Q: The target is the ATP-dependent Clp protease adapter protein ClpS from Pseudomonadota: MADRPGDDDGDAGVKLDTKPKTKRPPLYKVMILNDDYTPMEFVVHVLERFFGLSHAQAFEIMLTVHKKGLAVVGVFSFEVAETKVTQVMDFARRHQHPLQCTMEKE

The starting binder is a nanobody, numbered sequentially rather than by antibody convention: QVQLQESGGGLVQAGGSLRLSCTTSGFTFSNALLSWFRQAPGEEREFVGRILIRKNLLRYADSVKGRFTISRDNAKNTFYLQMNSLKTEDTAVYYCAAISLKTIEQYWGQGTQVTVSS

Structure prediction before any mutation:
């Protein structure tokens, strides 16, 4: 997140930087896609491990992925979303599963 | 408003071929998950295949793998289902569906009948 503190640096002017950035950084959805080969229990495990979901929540999302082809698994800042996608993709590939994880601006 | 419209259904003999089209509007075509489903009378709707456009990532149901191929024409906002080596069990109403990655809403076409005669 870009921060521009003290563009006008003066003793009396410190409080003149009175306009905090009011625009919130954009958030990104992280999504898991269905495939024919990744076991359902692996998907549940990924959701529990990388997104902190309960078993019941992870199972429900896994069913949604199976039924609809994708589901949103969380919403994060850009950097966190990118990290989550990378972690899931690397973990899946290390376990030789083609699971796809992607992100999209909200 | 989102619209999906299938075309290209009809009657074909077993072993023949048919190409379905799904023309879309009202969402960003390149930012979508696009799918084909089918439903035979008295049965639940069955997944056939899908494409994630921006990654060109394709998936097919085992029952059609090697016989059906999904393709797209981004300029026409249209994706296709090429059906080869058709069998009588492929007889169904075929639906296209879309999920916009922006809204995560799912939209359906009205369906097109495919009938495979022996």
């Amino acid at each position: 997140m870009a921060d521009r503190p003290g563009d006008d640096d003066g003793d009396a002017g410190v409080k003149l930087d009175t306009k905090p950035k009011t625009k919130r950084p954009p958030l990104y959805k992280v999504m898991i896609l269905n495939d024919d080969y990744t076991p359902m229990e692996f998907v549940v495990h990924v959701l529990e491990r990388f997104f902190g979901l309960s078993h019941a929540q992870a199972f429900e999302i896994m069913l949604t992925v199976h039924k609809k082809g994708l589901a949103v698994v969380g919403v994060f800042s850009f950097e966190v979303a990118e990290t989550k996608v990378t972690q899931v993709m690397d973990f899946a590939r290390r376990h030789q599963h083609p699971l796809q994880c992607t992100m999209e601006k909200e | 408003q989102v619209q999906l419209q299938e075309s290209g259904g009809g009657l074909v003999q077993a072993g023949g071929s048919l190409r379905l089209s799904c023309t879309t509007s009202g969402f960003t075509f390149s930012n979508a998950l696009l799918s084909w489903f089918r439903q035979a009378p008295g049965e639940e709707r069955e997944f056939v295949g899908r494409i994630l456009i921006r990654k060109n990532l394709l998936r097919y149901a085992d029952s059609v793998k090697g016989r059906f191929t999904i393709s797209r024409d981004n300029a026409k906002n249209t994706f296709y289902l090429q059906m080869n080596s058709l069998k009588t069990e492929d007889t169904a109403v075929y639906y296209c569906a879309a999920i916009s990655l922006k809204t995560i809403e799912q939209y359906w076409g009205q369906g097109t009948q495919v009938t495979v005669s022996s």

A: Every structure and binding outcome here is computed, not measured.

Q: What do the binder mutations Asn31→Arg and Gln106→Lys do to binding?

A: They greatly enhance predicted binding, and this variant becomes the reference to build on. In CDR1, Asn31's hydrogen bond to target Glu104 gives way to a salt bridge, and the longer Arg31 also hydrogen-bonds to target Lys105's backbone, despite lying near the positive target Lys29. In CDR3, Gln106 only grazes target Lys68, whereas Lys106 packs against it and bonds to its backbone. Either mutation could drive the gain.

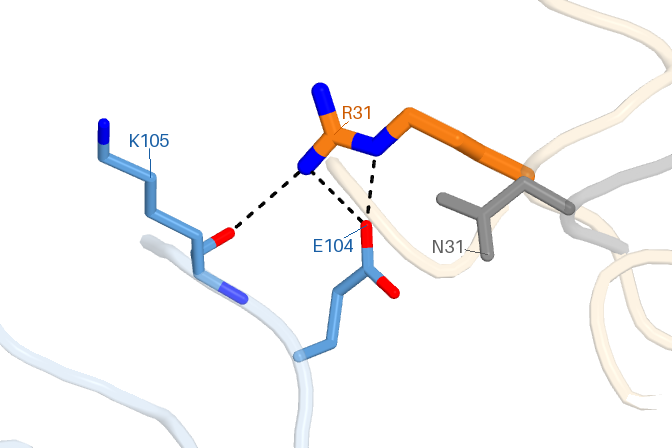
Asn31→Arg is shown beside target Glu104 and Lys105, with the old side chain gray, the new orange and target residues blue. Throughout, dashed lines are the polar contacts of just the one model drawn; the discussion ignores those that don't recur across predictions.

Q: Do Arg54→Phe and Lys102→Arg damage the interface?

A: Yes, predicted binding suffers badly. Phenylalanine cannot reproduce Arg54's salt bridge from CDR2 to target Glu104, while Lys102 only brushes target Lys29. The variant has no reliable pose, so its new contacts are unknown.

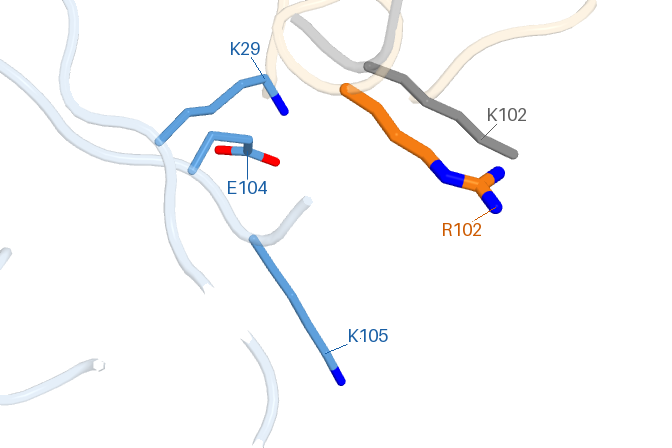
Lys102→Arg is shown with target Lys29, Glu104 and Lys105.

Q: Would you expect Lys55→Glu with Lys102→Arg to destabilise the complex?

A: Yes, the modelled complex is much less stable. Lys55 and Lys102 only skim target Thr102 and Lys29, respectively, and the variant cannot be placed confidently, so contacts do not explain the loss.

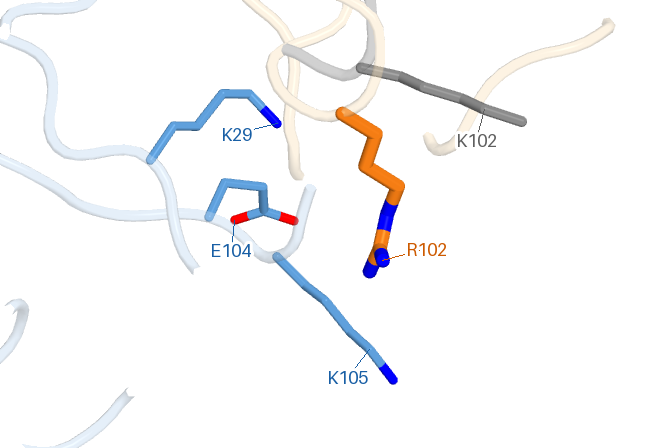
Lys102→Arg appears alongside target Lys29, Glu104 and Lys105.

Q: Does Lys55→Glu with Arg59→Ser strengthen or weaken the complex?

A: It is predicted to weaken it greatly. Arg59 rests against target Asp35 and hydrogen-bonds to target Pro98's backbone; the short serine merely grazes target Gln100. Glu55 gains a hydrogen bond to target Thr102, and other contacts shift, but apparently without replacing arginine's reach to the acidic loop.

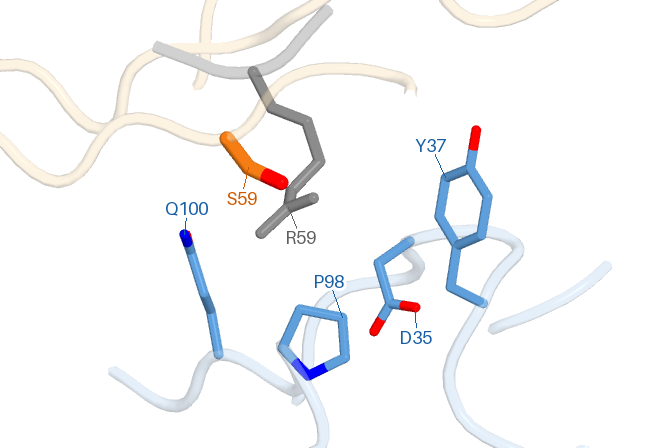
Arg59→Ser is shown with target Asp35, Tyr37, Pro98 and Gln100.

Q: How would you characterise the impact of Lys102→Arg and Ile104→Leu on the bound state?

A: The modelled bound state is strongly destabilised, with no dependable pose. Lys102 makes little contact, but Ile104 packs against target Lys29, Leu70 and Val72, and its backbone hydrogen-bonds to target Lys68. Leucine's different branching may fit this patch less well.

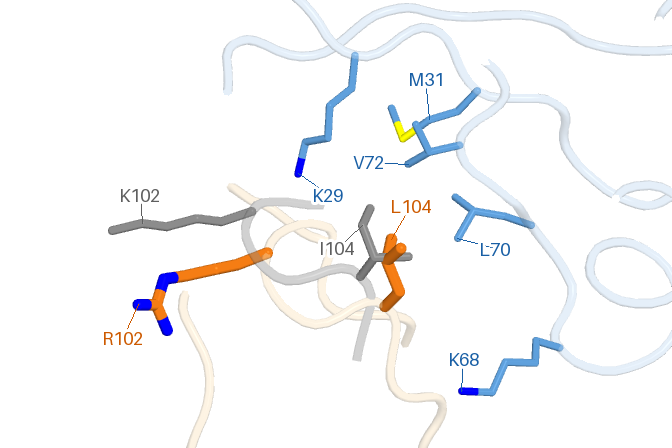
Ile104→Leu and Lys102→Arg appear with target Lys29, Lys68, Leu70 and Val72.

Q: Explain what Leu57→Asn and Ile104→Leu do to binding.

A: They sharply impair predicted binding. Leu57 lies against target Gln100, which the polar Asn57 scarcely reaches. Leu104 keeps only target Val72 among isoleucine's partners, and binder Lys106 stops packing against target Lys68. Looser packing in both loops is a plausible cause.

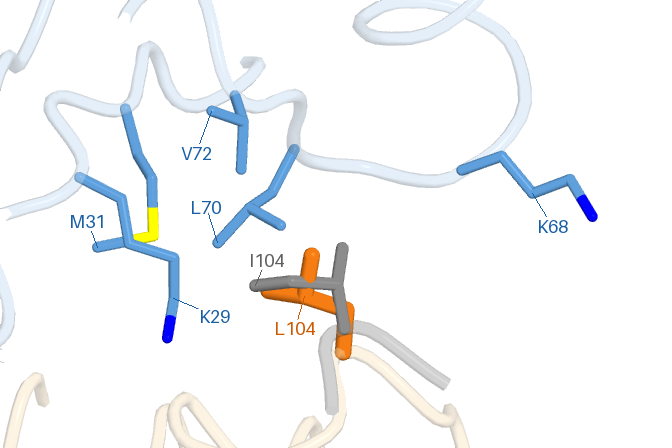
Ile104→Leu is shown with target Lys29, Lys68, Leu70 and Val72.

Q: Can you tell me whether Arg54→Val and Lys102→Asp harm the interface?

A: Yes, binding is expected to suffer greatly. Valine cannot form Arg54's salt bridge to target Glu104, and aspartate brings no evident rescue, although its charge might suit target Lys29. Without a trustworthy pose, the cause stays open.

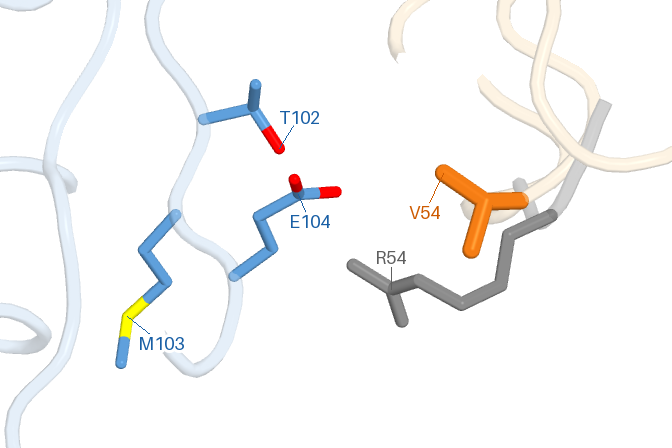
Arg54→Val is shown with target Thr102, Met103 and Glu104.

Q: Would Leu57→Asn with Lys102→Arg destabilise the complex?

A: Yes, the predicted complex is less stable. Arg102, like lysine, hardly meets target Lys29. Asn57 gives up the packing against target Gln100, and binder Arg50 loses its hydrogen bond to target Asn34's backbone, which may account for the decline.

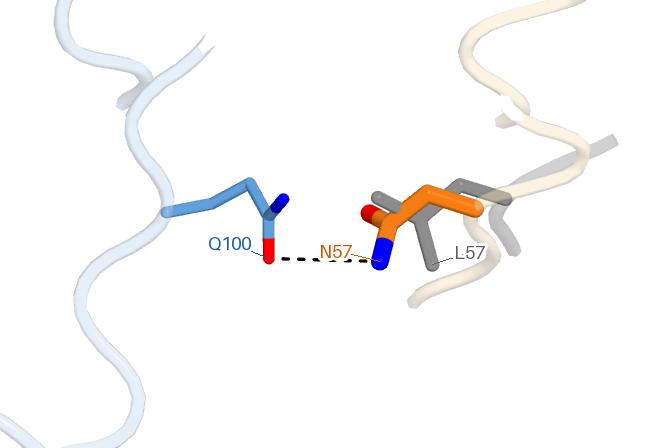
Leu57→Asn is shown beside target Gln100.

Q: Do Arg31→Ser and Leu101→Ile strengthen or weaken the complex?

A: They weaken it severely in the prediction, leaving the pose uncertain. Serine lacks the charge and length Arg31 uses to engage target Glu104 and Lys105. Leu101 packs against target Met31 and Glu104 while its backbone bonds to target Lys29, and isoleucine's branch near the backbone might disturb that fit.

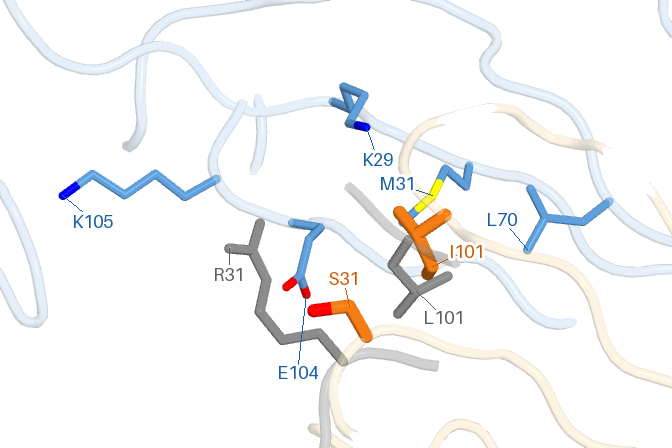
Leu101→Ile and Arg31→Ser appear with target Lys29, Met31, Glu104 and Lys105.

Q: How do Arg31→Asn and Ile104→Leu affect the bound state?

A: It is predicted to be heavily destabilised. Returning to asparagine removes the charge that pairs with target Glu104, and leucine may again loosen the packing around target Leu70. No convincing pose emerges to support either inference.

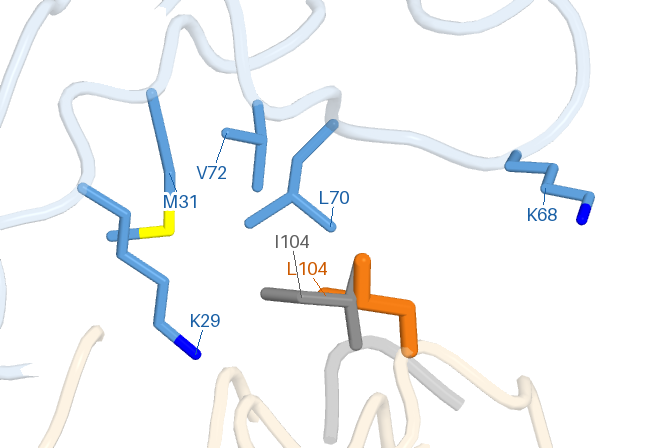
Ile104→Leu appears beside target Lys29, Lys68, Leu70 and Val72.

Q: What do Arg54→Ser and Ser100→Asp do to binding?

A: They enhance predicted binding, and both carry forward into a new reference. Ser54 hydrogen-bonds to target Glu104 in place of the salt bridge, suggesting that a small polar group suffices; phenylalanine and valine side chains offer no such bond. Neither Ser100 nor Asp100 touches the target steadily, so the contacts do not reveal which mutation helps.

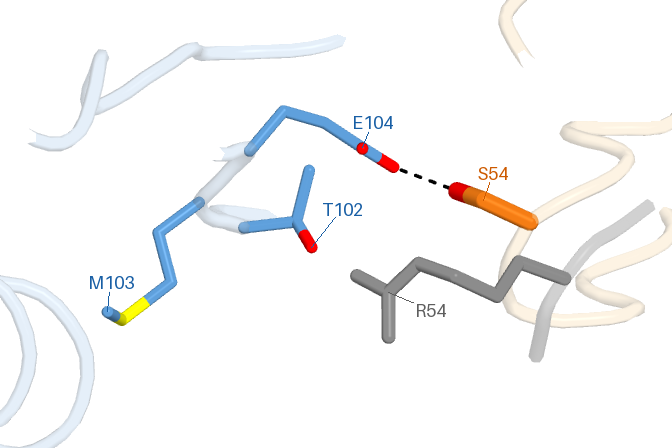
Arg54→Ser is shown with target Thr102, Met103 and Glu104.

Q: On this reference, do Leu57→Asn and Lys102→Arg damage the interface?

A: Yes, computed binding falls steeply. Arg102 gains a backbone hydrogen bond to target Lys29, but Asn57 again barely reaches target Gln100. Binder Ser54 also loses its bond to target Glu104, and binder Ile99 its packing against target Lys68, which probably outweighs the gain.

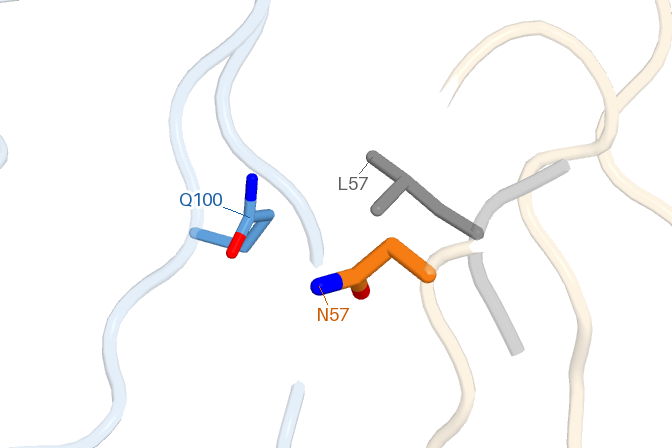
Leu57→Asn appears next to target Gln100.

Q: Would you expect Leu52→Tyr and Lys106→Phe to destabilise the complex?

A: Yes, modelled stability drops greatly. Tyr52 keeps leucine's contact with target Thr102, adds target Met31 and Leu33, and hydrogen-bonds to target Glu104. Phe106 still lies against target Lys68 but loses the hydrogen bond to it, as does binder Ile104. Binder Arg50 and Leu57 lose packing too, so the bulky rings may gain contacts at their neighbours' expense.

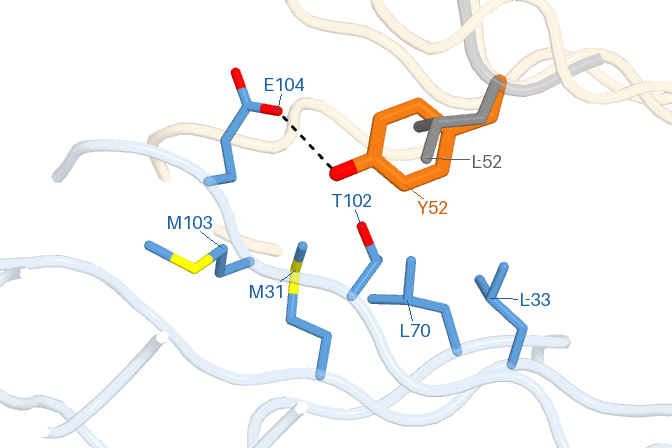
Leu52→Tyr is shown with target Met31, Leu33, Thr102 and Glu104.

Q: Do Leu57→Asn and Ile104→Leu strengthen or weaken the current complex?

A: They are expected to weaken it greatly. Asn57 only brushes target Leu33 and Gln100, and Leu104 retains just target Val72. Binder Ile99 shifts from target Lys68 to Leu70, and binder Lys106 also loses its packing against Lys68, suggesting a poorer CDR3 fit.

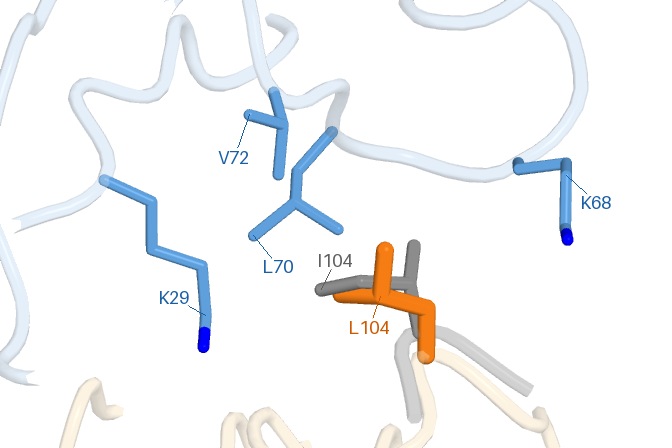
Ile104→Leu is drawn with target Lys29, Lys68, Leu70 and Val72.

Q: What impact do Lys55→Glu and Lys102→Arg now have on the bound state?

A: The computed bound state is greatly destabilised, with no reliable pose. Lys55 only skims target Thr102 and Met103, and Lys102 target Lys29, so contacts again offer no explanation.

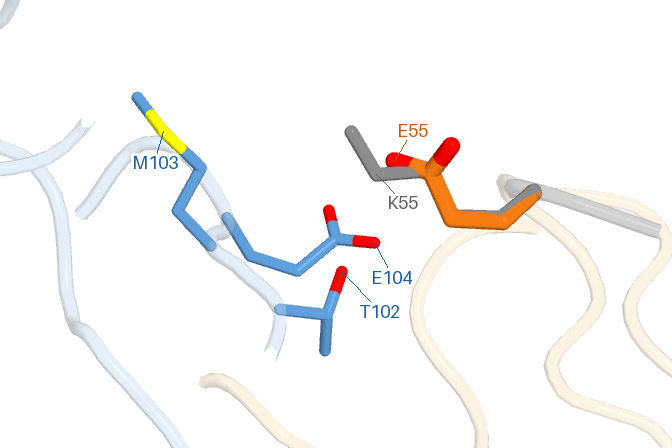
Lys55→Glu, overlaid on the earlier design's pose, appears with target Thr102, Met103 and Glu104.

Q: Explain what Lys102→Arg and Ile104→Leu do to this reference.

A: They impair predicted binding. Arg102 loses even lysine's faint contact. Leu104 keeps the backbone bond to target Lys68 and the packing against target Val72, but leaves target Lys29 and Leu70, consistent with isoleucine filling this surface better.

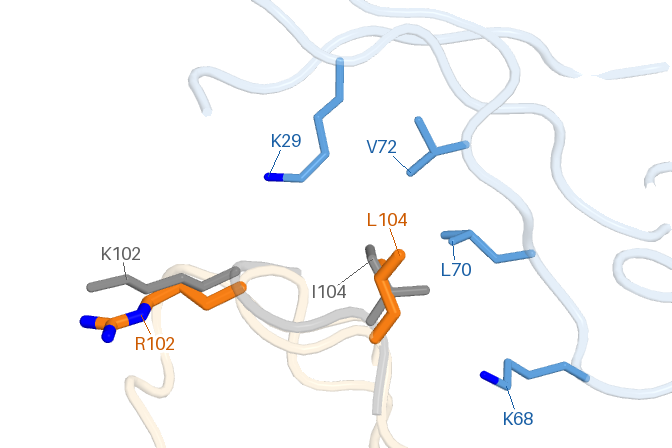
Ile104→Leu and Lys102→Arg are shown with target Lys29, Lys68, Leu70 and Val72.

Q: Would Arg31→Gln and Leu101→Val damage the interface?

A: Yes, predicted binding suffers heavily. Glutamine may miss Arg31's bond to target Lys105's backbone, and valine may be too short to match Leu101's packing against target Met31 and Glu104. The pose is too uncertain to tell.

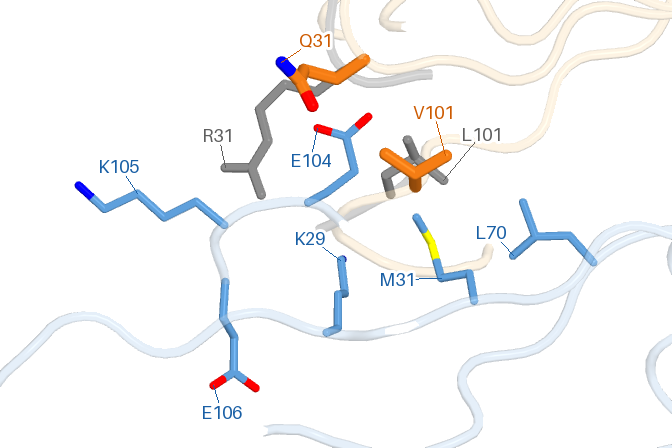
Leu101→Val and Arg31→Gln appear with target Lys29, Met31, Glu104 and Lys105.

Q: Would you expect Arg50→His and Lys106→Gln to destabilise the complex?

A: Yes, it is predicted to be far less stable, with no clear pose. Arg50 packs against target Leu33 and bonds to target Asn34's backbone, while Lys106 bonds to target Lys68's backbone. The shorter replacements may not span those distances.

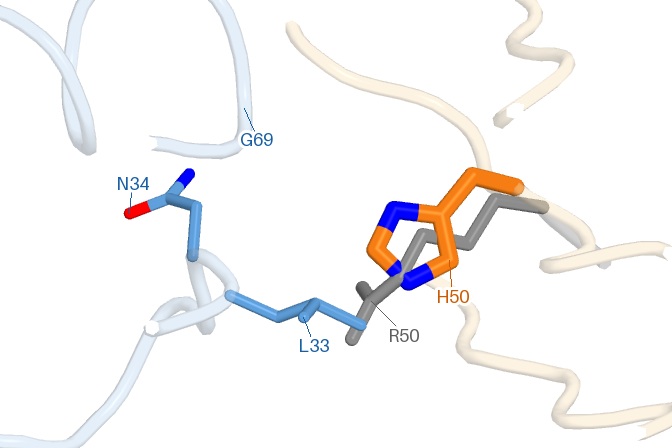
Arg50→His is shown with target Leu33, Asn34 and Gly69.

Q: Which design is best overall?

A: The one carrying Asn31→Arg, Arg54→Ser, Ser100→Asp and Gln106→Lys. It is predicted to bind far better than the start, and its interface is confidently modelled. Its sequence is: QVQLQESGGGLVQAGGSLRLSCTTSGFTFSRALLSWFRQAPGEEREFVGRILISKNLLRYADSVKGRFTISRDNAKNTFYLQMNSLKTEDTAVYYCAAIDLKTIEKYWGQGTQVTVSS

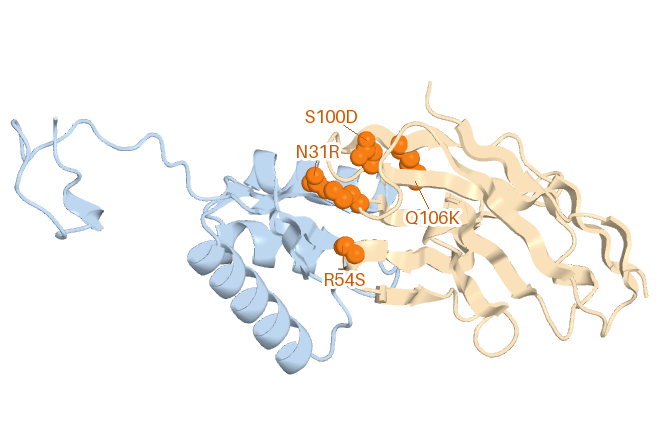
The final complex shows the target pale blue, the binder pale orange and side chains that differ from the start as orange spheres.

Q: What does this target want from a binder?

A: The predictions favour long, basic side chains that hydrogen-bond to the target's backbone: binder Arg31, Arg50 and Lys106 reach target Lys105, Asn34 and Lys68, respectively. They also favour closely fitting aliphatic groups: Ile104 on target Lys29, Leu70 and Val72, Leu101 on target Met31 and Glu104, Leu57 on target Gln100, and Leu52 on target Thr102. A polar partner such as Ser54 suits target Glu104, and the long Arg59 suits the target loop at Asp35 and Tyr37.

They disfavour shortening the side chains at binder positions 31, 50 and 59, reshaping 101 or 104, a polar residue at 57, hydrophobic ones at 54, and aromatic rings at 52 and 106 together. Variants replacing binder Lys55 or Lys102 also fare worse, although those lysines make little contact. Because every mutation comes with a partner, each single-position preference remains an inference.